Mutating a minibinder against an Enterococcus XRE family regulator

The surface covered by this binder lay in the C-terminal half of an XRE family transcriptional regulator from Enterococcus, a largely helical stretch with hydrophobic side chains among charged ones. No binding was measured, and all structures and effects here came from a predictive model.

Target (possibly one domain of the protein): MESNLIHSKLKMKGKNVEWLANEMTAYGQPISASTIYKKLKGEVVFKASDIKLISQLLDFNNEEIMTIFFSELVSKKTHISVERIVMNEKKY

Starting binder, 93 residues: SEEESEEEEDREIKRFAKKIAKLIDKIDSNSPGWEEAYNELKKLVKKIIVKLAKMSKKKRKKYLKKLAKQLAKLSPFGGAFVLVLEKLLKKLD

Backbone model:
């Protein structure tokens, strides 16, 4: 869901993921296009700084920003981490 | 007594709601320390989910209803946040 918002904004601006990686790197947050693709697939978590800078570069409003932050809280990586903690406690 | 235990839980819920709302406000307003606030919110989500996972389904619903009520007083994003907790809990059971 959050990946669709970012992809949609990039398309609307006539830009791509490589442009986004270059702009983020120029603003002092080094990152490759490959890493951004992994984050968009949910294989790697977006850092809070990633979300804020992407939001600035793509002109997200506050509701769109909060949607991305909350979507990251329910990400596959967060769910797996919580599931492991709960399963370990239930076992005992 | 059960009344004393429920009152302590209600105070805990109010404390969580205040902390959650403060963290959300820092993130939303881009206040100094907003990145740390987001990291703290992630830790708090995990803590609350672990606590709720130990409760019966009936107790979880009651707890989340009270938390949502307190958060709605403090943040326009409170409802969305409780939905995060509900989504995570649903995947555990």
């Amino acid at each position: 869901m959050e990946s669709n918002l970012i992809h949609s904004k990039l398309k609307m601006k006539g830009k791509n993921v490589e442009w986004l990686a270059n702009e983020m790197t120029a603003y002092g947050q080094p990152i490759s296009a490959s890493t951004i693709y992994k984050k968009l697939k949910g294989e790697v978590v977006f850092k809070a700084s990633d979300i804020k800078l992407i939001s600035q570069l793509l002109d997200f409003n506050n509701e769109e920003i909060m949607t991305i932050f909350f979507s990251e809280l329910v990400s596959k990586k967060t769910h797996i981490s919580v599931e492991r903690i709960v399963m370990n406690e239930k076992k005992y | 007594s059960e009344e004393e235990s429920e009152e302590e839980e209600d105070r805990e819920i109010k404390r969580f709601a205040k902390k959650i709302a403060k963290l959300i406000d820092k993130i939303d307003s881009n206040s100094p320390g907003w990145e740390e606030a987001y990291n703290e919110l992630k830790k708090l989500v995990k803590k609350i989910i672990v606590k709720l996972a130990k409760m019966s389904k009936k107790k979880r619903k009651k707890y989340l209803k009270k938390l949502a009520k307190q958060l709605a007083k403090l943040s326009p994003f409170g409802g969305a946040f409780v939905l995060v907790l509900e989504k995570l809990l649903k995947k555990l059971d």

The binder used helices 1, 2 and 4 to meet the target. All mutations were in the binder, and each trial was built on and compared with the best design so far.

Trial 1 changed V to A at position 45 in helix 2, plus F to I at position 77, A to N at position 80 and L to G at position 92 in helix 4. Computed binding went down, and no reliable pose emerged. The old residues had touched target M66, F70, L73, V82 and E83, so the loss of hydrophobic cover was a plausible cause.

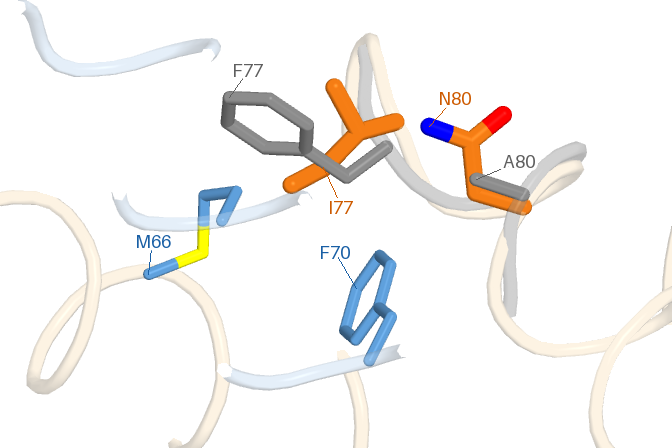
F to I at position 77 and A to N at position 80 on the earlier pose near target M66 and F70, with old side chains gray, new ones orange and target residues blue. Here and below, any dashes link polar atoms that lie close in one sampled model; the discussion ignores those that don't recur across predictions.

Trial 2 combined I to L at position 27, D to L at position 28, N to Q at position 30 and V to Y at position 84. The calculation disfavored it and could not place the binder confidently. Binder I27 in helix 1 had rested on target M66 and F69, and V84 in helix 4 on target F70, L73 and V74, where tyrosine may have been too bulky.

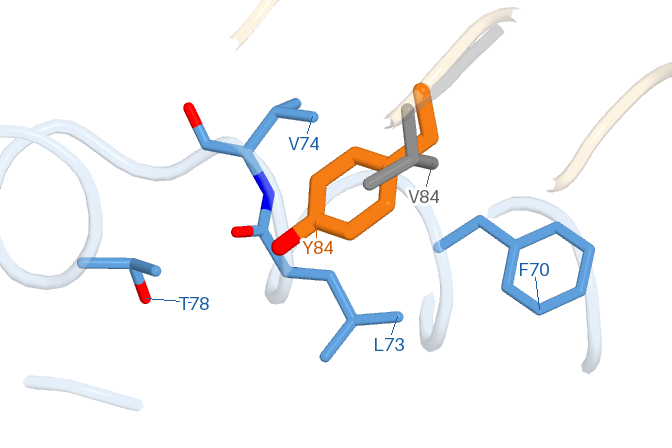
V to Y at position 84 on the earlier pose, with target F70, L73, V74 and T78.

Trial 3, K to Q at position 42 in helix 2 and V to T at position 84, was predicted to be neutral and was not kept. Glutamine still lay against target L73, and threonine, shaped much like valine, retained target F70, L73 and V74. Shape may have mattered more than strict hydrophobicity at position 84.

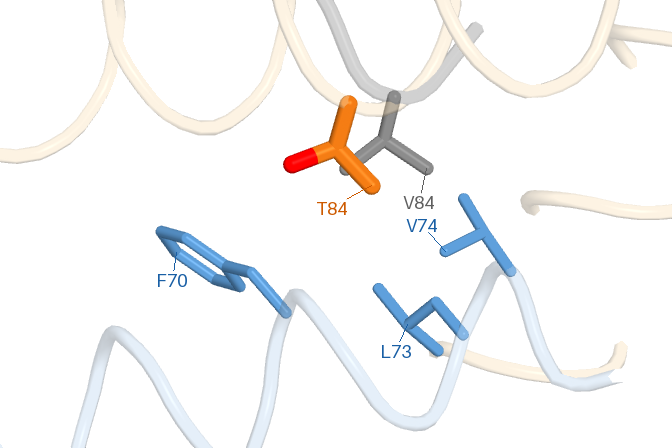
V to T at position 84, with target F70, L73 and V74.

Trial 4 made two mutations in helix 4, F to G at position 81 and L to F at position 88. Computed binding fell, leaving the pose uncertain. Glycine removed a ring from target F70 and could have weakened the helix, while phenylalanine put a rigid ring where leucine had met target V74 and H79.

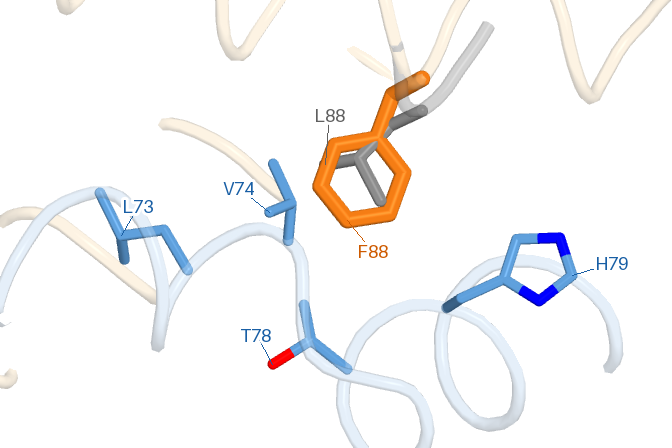
L to F at position 88 on the earlier pose, with target L73, V74, T78 and H79.

Trial 5 introduced L to H at position 41, K to V at position 54, A to P at position 80 and L to I at position 92. The set was predicted to be deleterious, with no dependable pose. Valine could not form the salt bridge that binder K54 in helix 2 had made with target E89, and proline probably distorted helix 4 beside target F70.

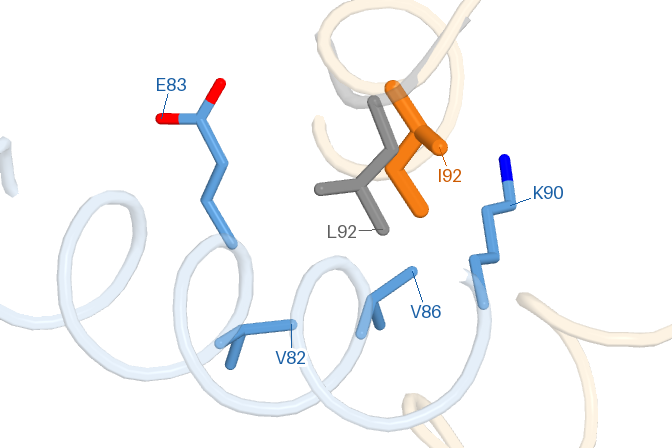
L to I at position 92 on the earlier pose, with target V82, E83, V86 and K90.

Trial 6 used N to Q at position 30, K to E at position 54 and A to W at position 80. It was disfavored, and the model settled on no clear pose. Glutamate may have repelled target E89, and tryptophan may not have fitted where alanine lay against target F70. The loop residue N30 had only grazed target K52.

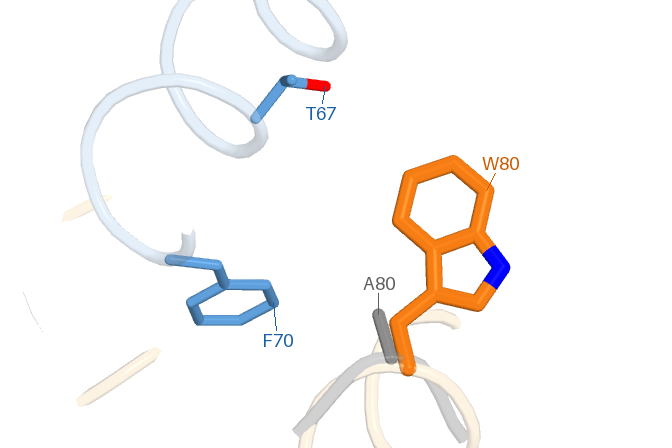
A to W at position 80 on the earlier pose, with target T67 and F70.

Trial 7 brought W to I at position 34, A to F at position 80 and F to L at position 81. Computed binding dropped without a trustworthy pose. Binder W34 in helix 2 had spread over target A48, S49, K52 and F69, an area isoleucine was unlikely to cover. The other two mutations rearranged the bulk facing target F70.

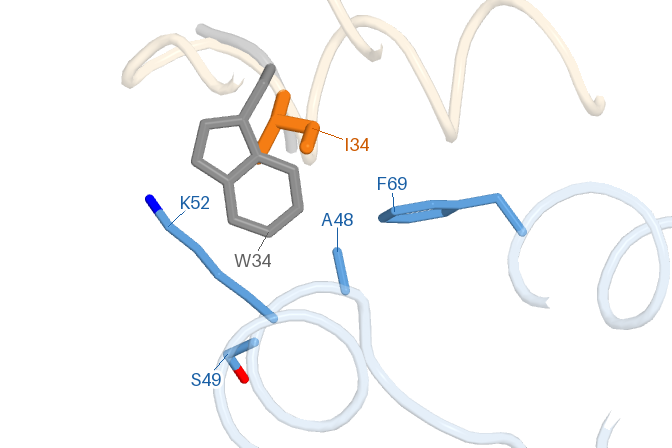
W to I at position 34, with target A48, S49, K52 and F69.

Trial 8 changed D to W at position 28, Y to F at position 38 and L to R at position 92. The predicted effect was neutral, so the starting design stayed. In a shifted pose, tryptophan at the end of the binder's helix 1 reached target I51, K52, I65 and F69, where aspartate had made little contact. Binder F38 lacked tyrosine's hydrogen bond to the target F69 backbone, and R92 kept target V82 but lost E83. Gains and losses apparently canceled.

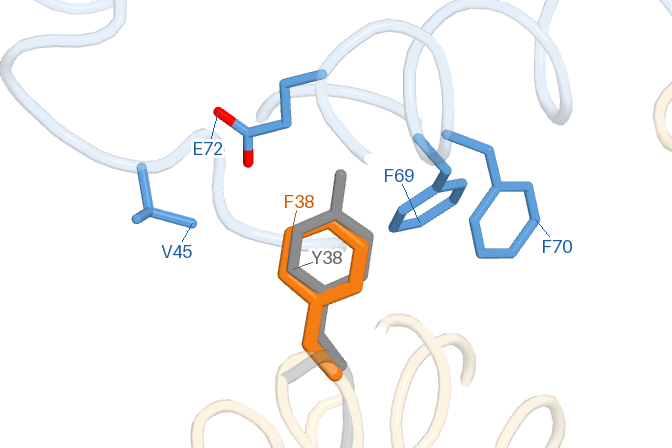
Y to F at position 38, with the old binder laid onto the new pose and target V45, F69, F70 and E72.

In trial 9, L to V at position 41, A to L at position 80 and K to H at position 91 were predicted to be deleterious. No confident placement was found. Binder L41 had only brushed target L73, and K91 had leaned on target H79. Every enlargement of position 80 had now accompanied a lost pose, suggesting little room beside target F70, although none was tested alone.

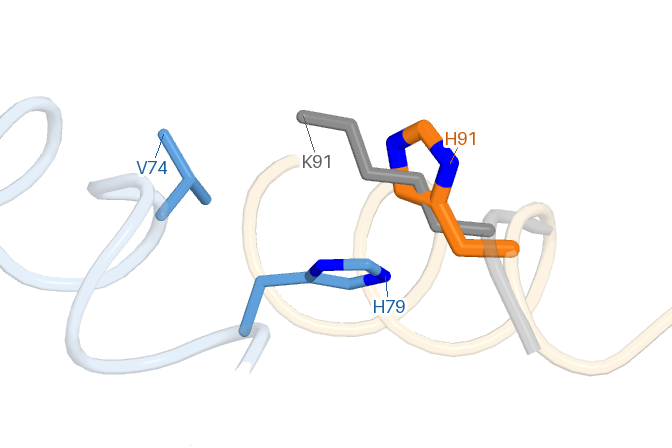
K to H at position 91 on the earlier pose, with target V74 and H79.

Trial 10 combined I to A at position 20, W to F at position 34, V to F at position 45 and L to M at position 88. Computed binding went up sharply, making this the best design so far. The binder shifted, and its F45 spanned target M66, F70 and L73, where valine had reached only L73. Binder F34 met target I51, K52 and I65, and M88 met target L73 and V74, while position 20 in helix 1 had no steady contact before or after. Fuller cover of the hydrophobic patch was a likely reason, but no single mutation could be credited.

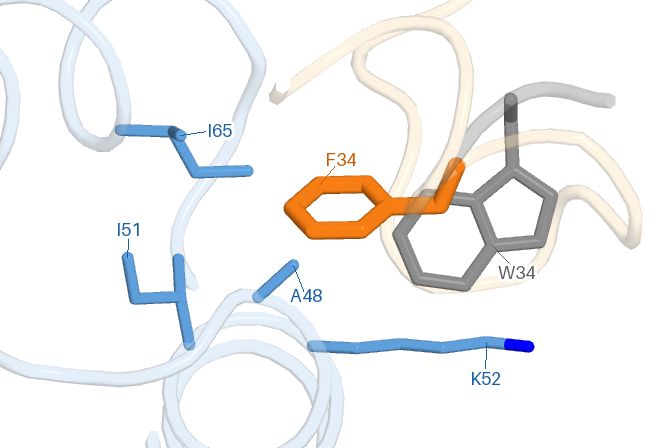
W to F at position 34, with the old binder laid onto the new pose and target A48, I51, K52 and I65.

Trial 11, K to T at position 42 and A to G at position 80, came out neutral in the calculation and was set aside. Threonine preserved the contact with target L73. Glycine only skimmed target E63 and M66, where alanine had rested on E63 in the shifted pose, so that methyl group seemed to add little.

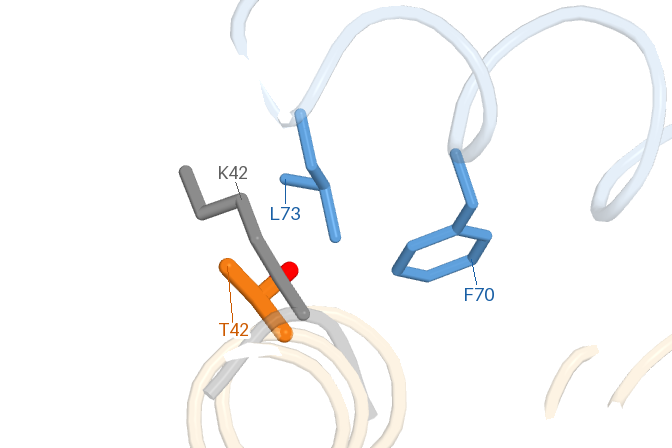
K to T at position 42, with target F70 and L73.

Trial 12 made I to V at position 24, D to A at position 28, E to Q at position 35 and L to M at position 41. It was strongly disfavored and gave no reliable pose. Binder I24 had contacted target N62 and M66, E35 had touched target A48 and S49, and L41 had met target F70. These contacts did not explain so large a loss from mild substitutions.

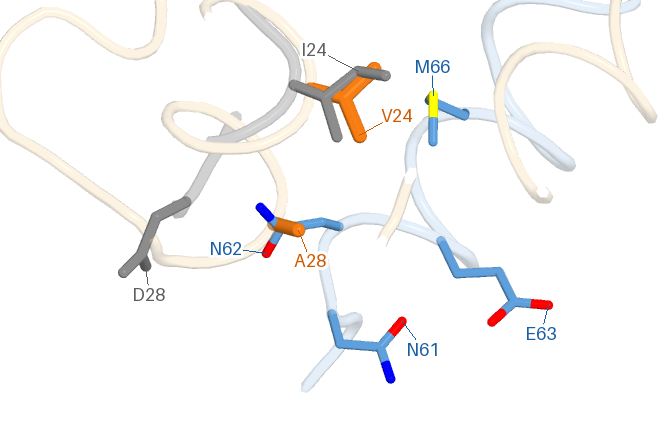
D to A at position 28 and I to V at position 24 on the earlier pose, with target N61, N62, E63 and M66.

Trial 13 tried E to Y at position 35, F to Y at position 77 and K to N at position 91. Computed binding went down steeply. The pose moved, with binder Y35 adding target K52 and Y77 trading target N62 and E63 for M66 and F70. Binder N91 touched target H79 but lost lysine's contact with target V74 and its hydrogen bond to the target S71 backbone. Binder I24 also left target N62 and M66. Which change mattered most was unclear.

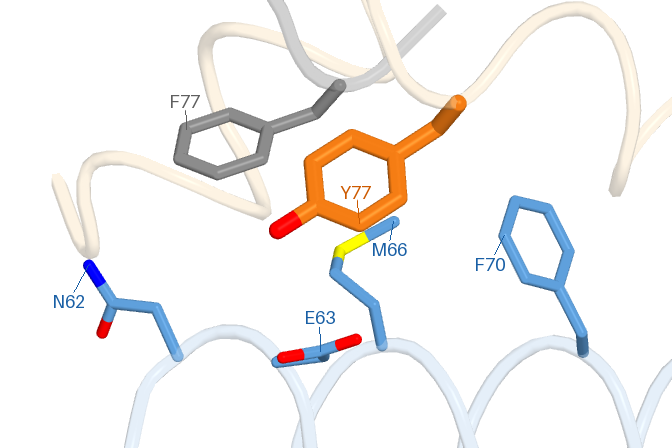
F to Y at position 77, with target N62, E63, M66 and F70.

Trial 14 changed F to L at position 45, F to L at position 77 and K to T at position 87. This was predicted to be highly deleterious, and the pose became uncertain. Leucines may have been too small to replace the rings on target M66, F70 and L73 and on target N62 and E63. Threonine also shortened a helix 4 side chain that had reached target S71.

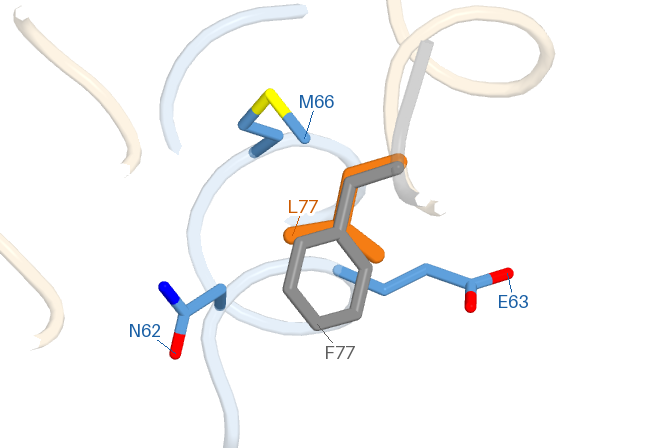
F to L at position 77 on the earlier pose, with target N62, E63 and M66.

Trial 15 combined D to S at position 28, F to Y at position 77 and K to M at position 91. The calculation favored it, and all three were carried forward. After another shift, binder S28 sat against target N62 and M66, where aspartate had hardly touched N62. Binder Y77 kept target N62 and E63 and added M66 and F70, plausibly suiting a border between polar and hydrophobic surface. Binder M91 lay on target H79 and formed a backbone hydrogen bond with it. Since trial 13 had the same tyrosine, the accompanying mutations evidently mattered.

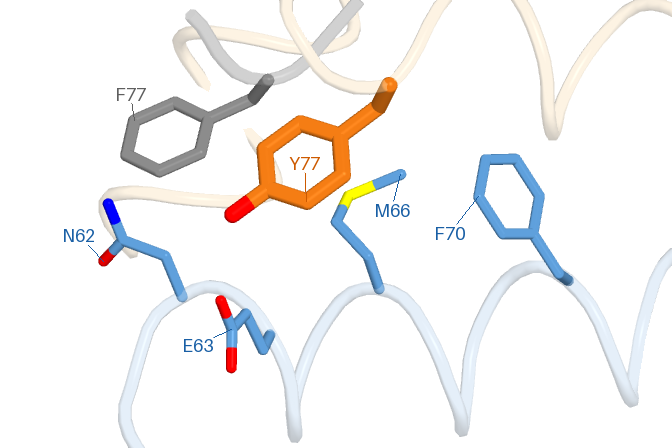
F to Y at position 77, with target N62, E63, M66 and F70.

Trial 16, N to L at position 30 and K to T at position 42, was predicted to be beneficial and became the best design so far. In the binder's loop, leucine settled against target K52, S55 and I65, which asparagine had only grazed. Threonine kept target L73 but gave up target F69 and a salt bridge to target E72. That mutation had been part of a neutral pair in trial 11, so leucine was the likelier contributor, though it was not isolated.

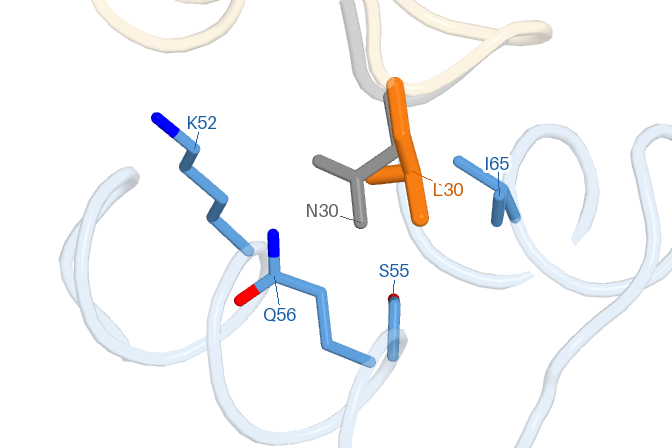
N to L at position 30, with target K52, S55, Q56 and I65.

Trial 17 made S to D at position 28, L to N at position 30, F to W at position 34 and F to L at position 45. Computed binding fell heavily, with no dependable pose. Three mutations restored starting residues, probably undoing the fit from target K52 to M66, and the fourth took a ring away from target L73.

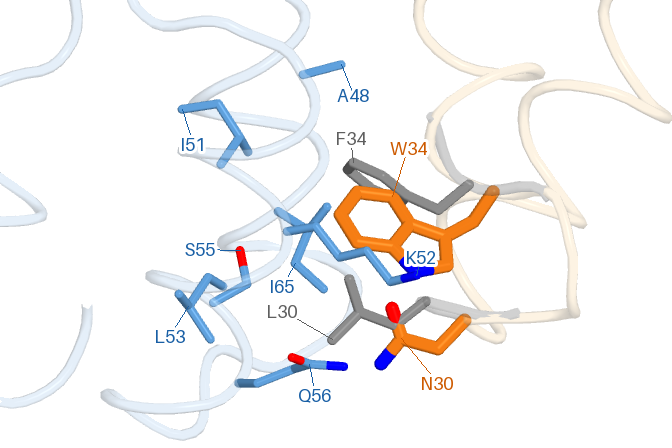
F to W at position 34 and L to N at position 30 on the earlier pose, with target A48, I51, K52, L53, S55, Q56 and I65.

The best design overall came from trial 16 and carried the mutations of trials 10, 15 and 16. Its interface was confidently modelled, and its predicted binding was far better than at the start.

Final binder: SEEESEEEEDREIKRFAKKAAKLIDKISSLSPGFEEAYNELTKLFKKIIVKLAKMSKKKRKKYLKKLAKQLAKLSPYGGAFVLVLEKMLKMLD

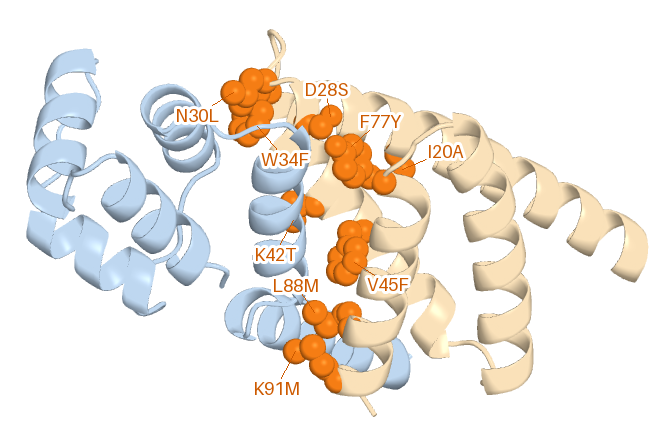
The final complex, with the target pale blue, the binder pale orange and side chains that differ from the start as orange spheres.

The predictions favored broad hydrophobic cover of target M66, F69, F70, L73 and V74, supplied by binder I24, I27, Y38, L41, F45, Y77, F81 and V84. At one end, they favored designs with a small S28 near target N62 and with L30 and F34 against target K52. At the other, flexible M88 and M91 met target V74 and H79, while binder I49, V50, A53 and L92 covered target V82, I85 and V86, and K54 paired with target E89. Threonine was tolerated at binder positions 42 and 84. The calculation disfavored designs with anything larger than alanine at position 80, a ring at 84 or 88, no lysine at 54, or aliphatic replacements for the rings at 34, 45, 77 and 81. Because mutations always came in groups, each of these preferences remained an inference.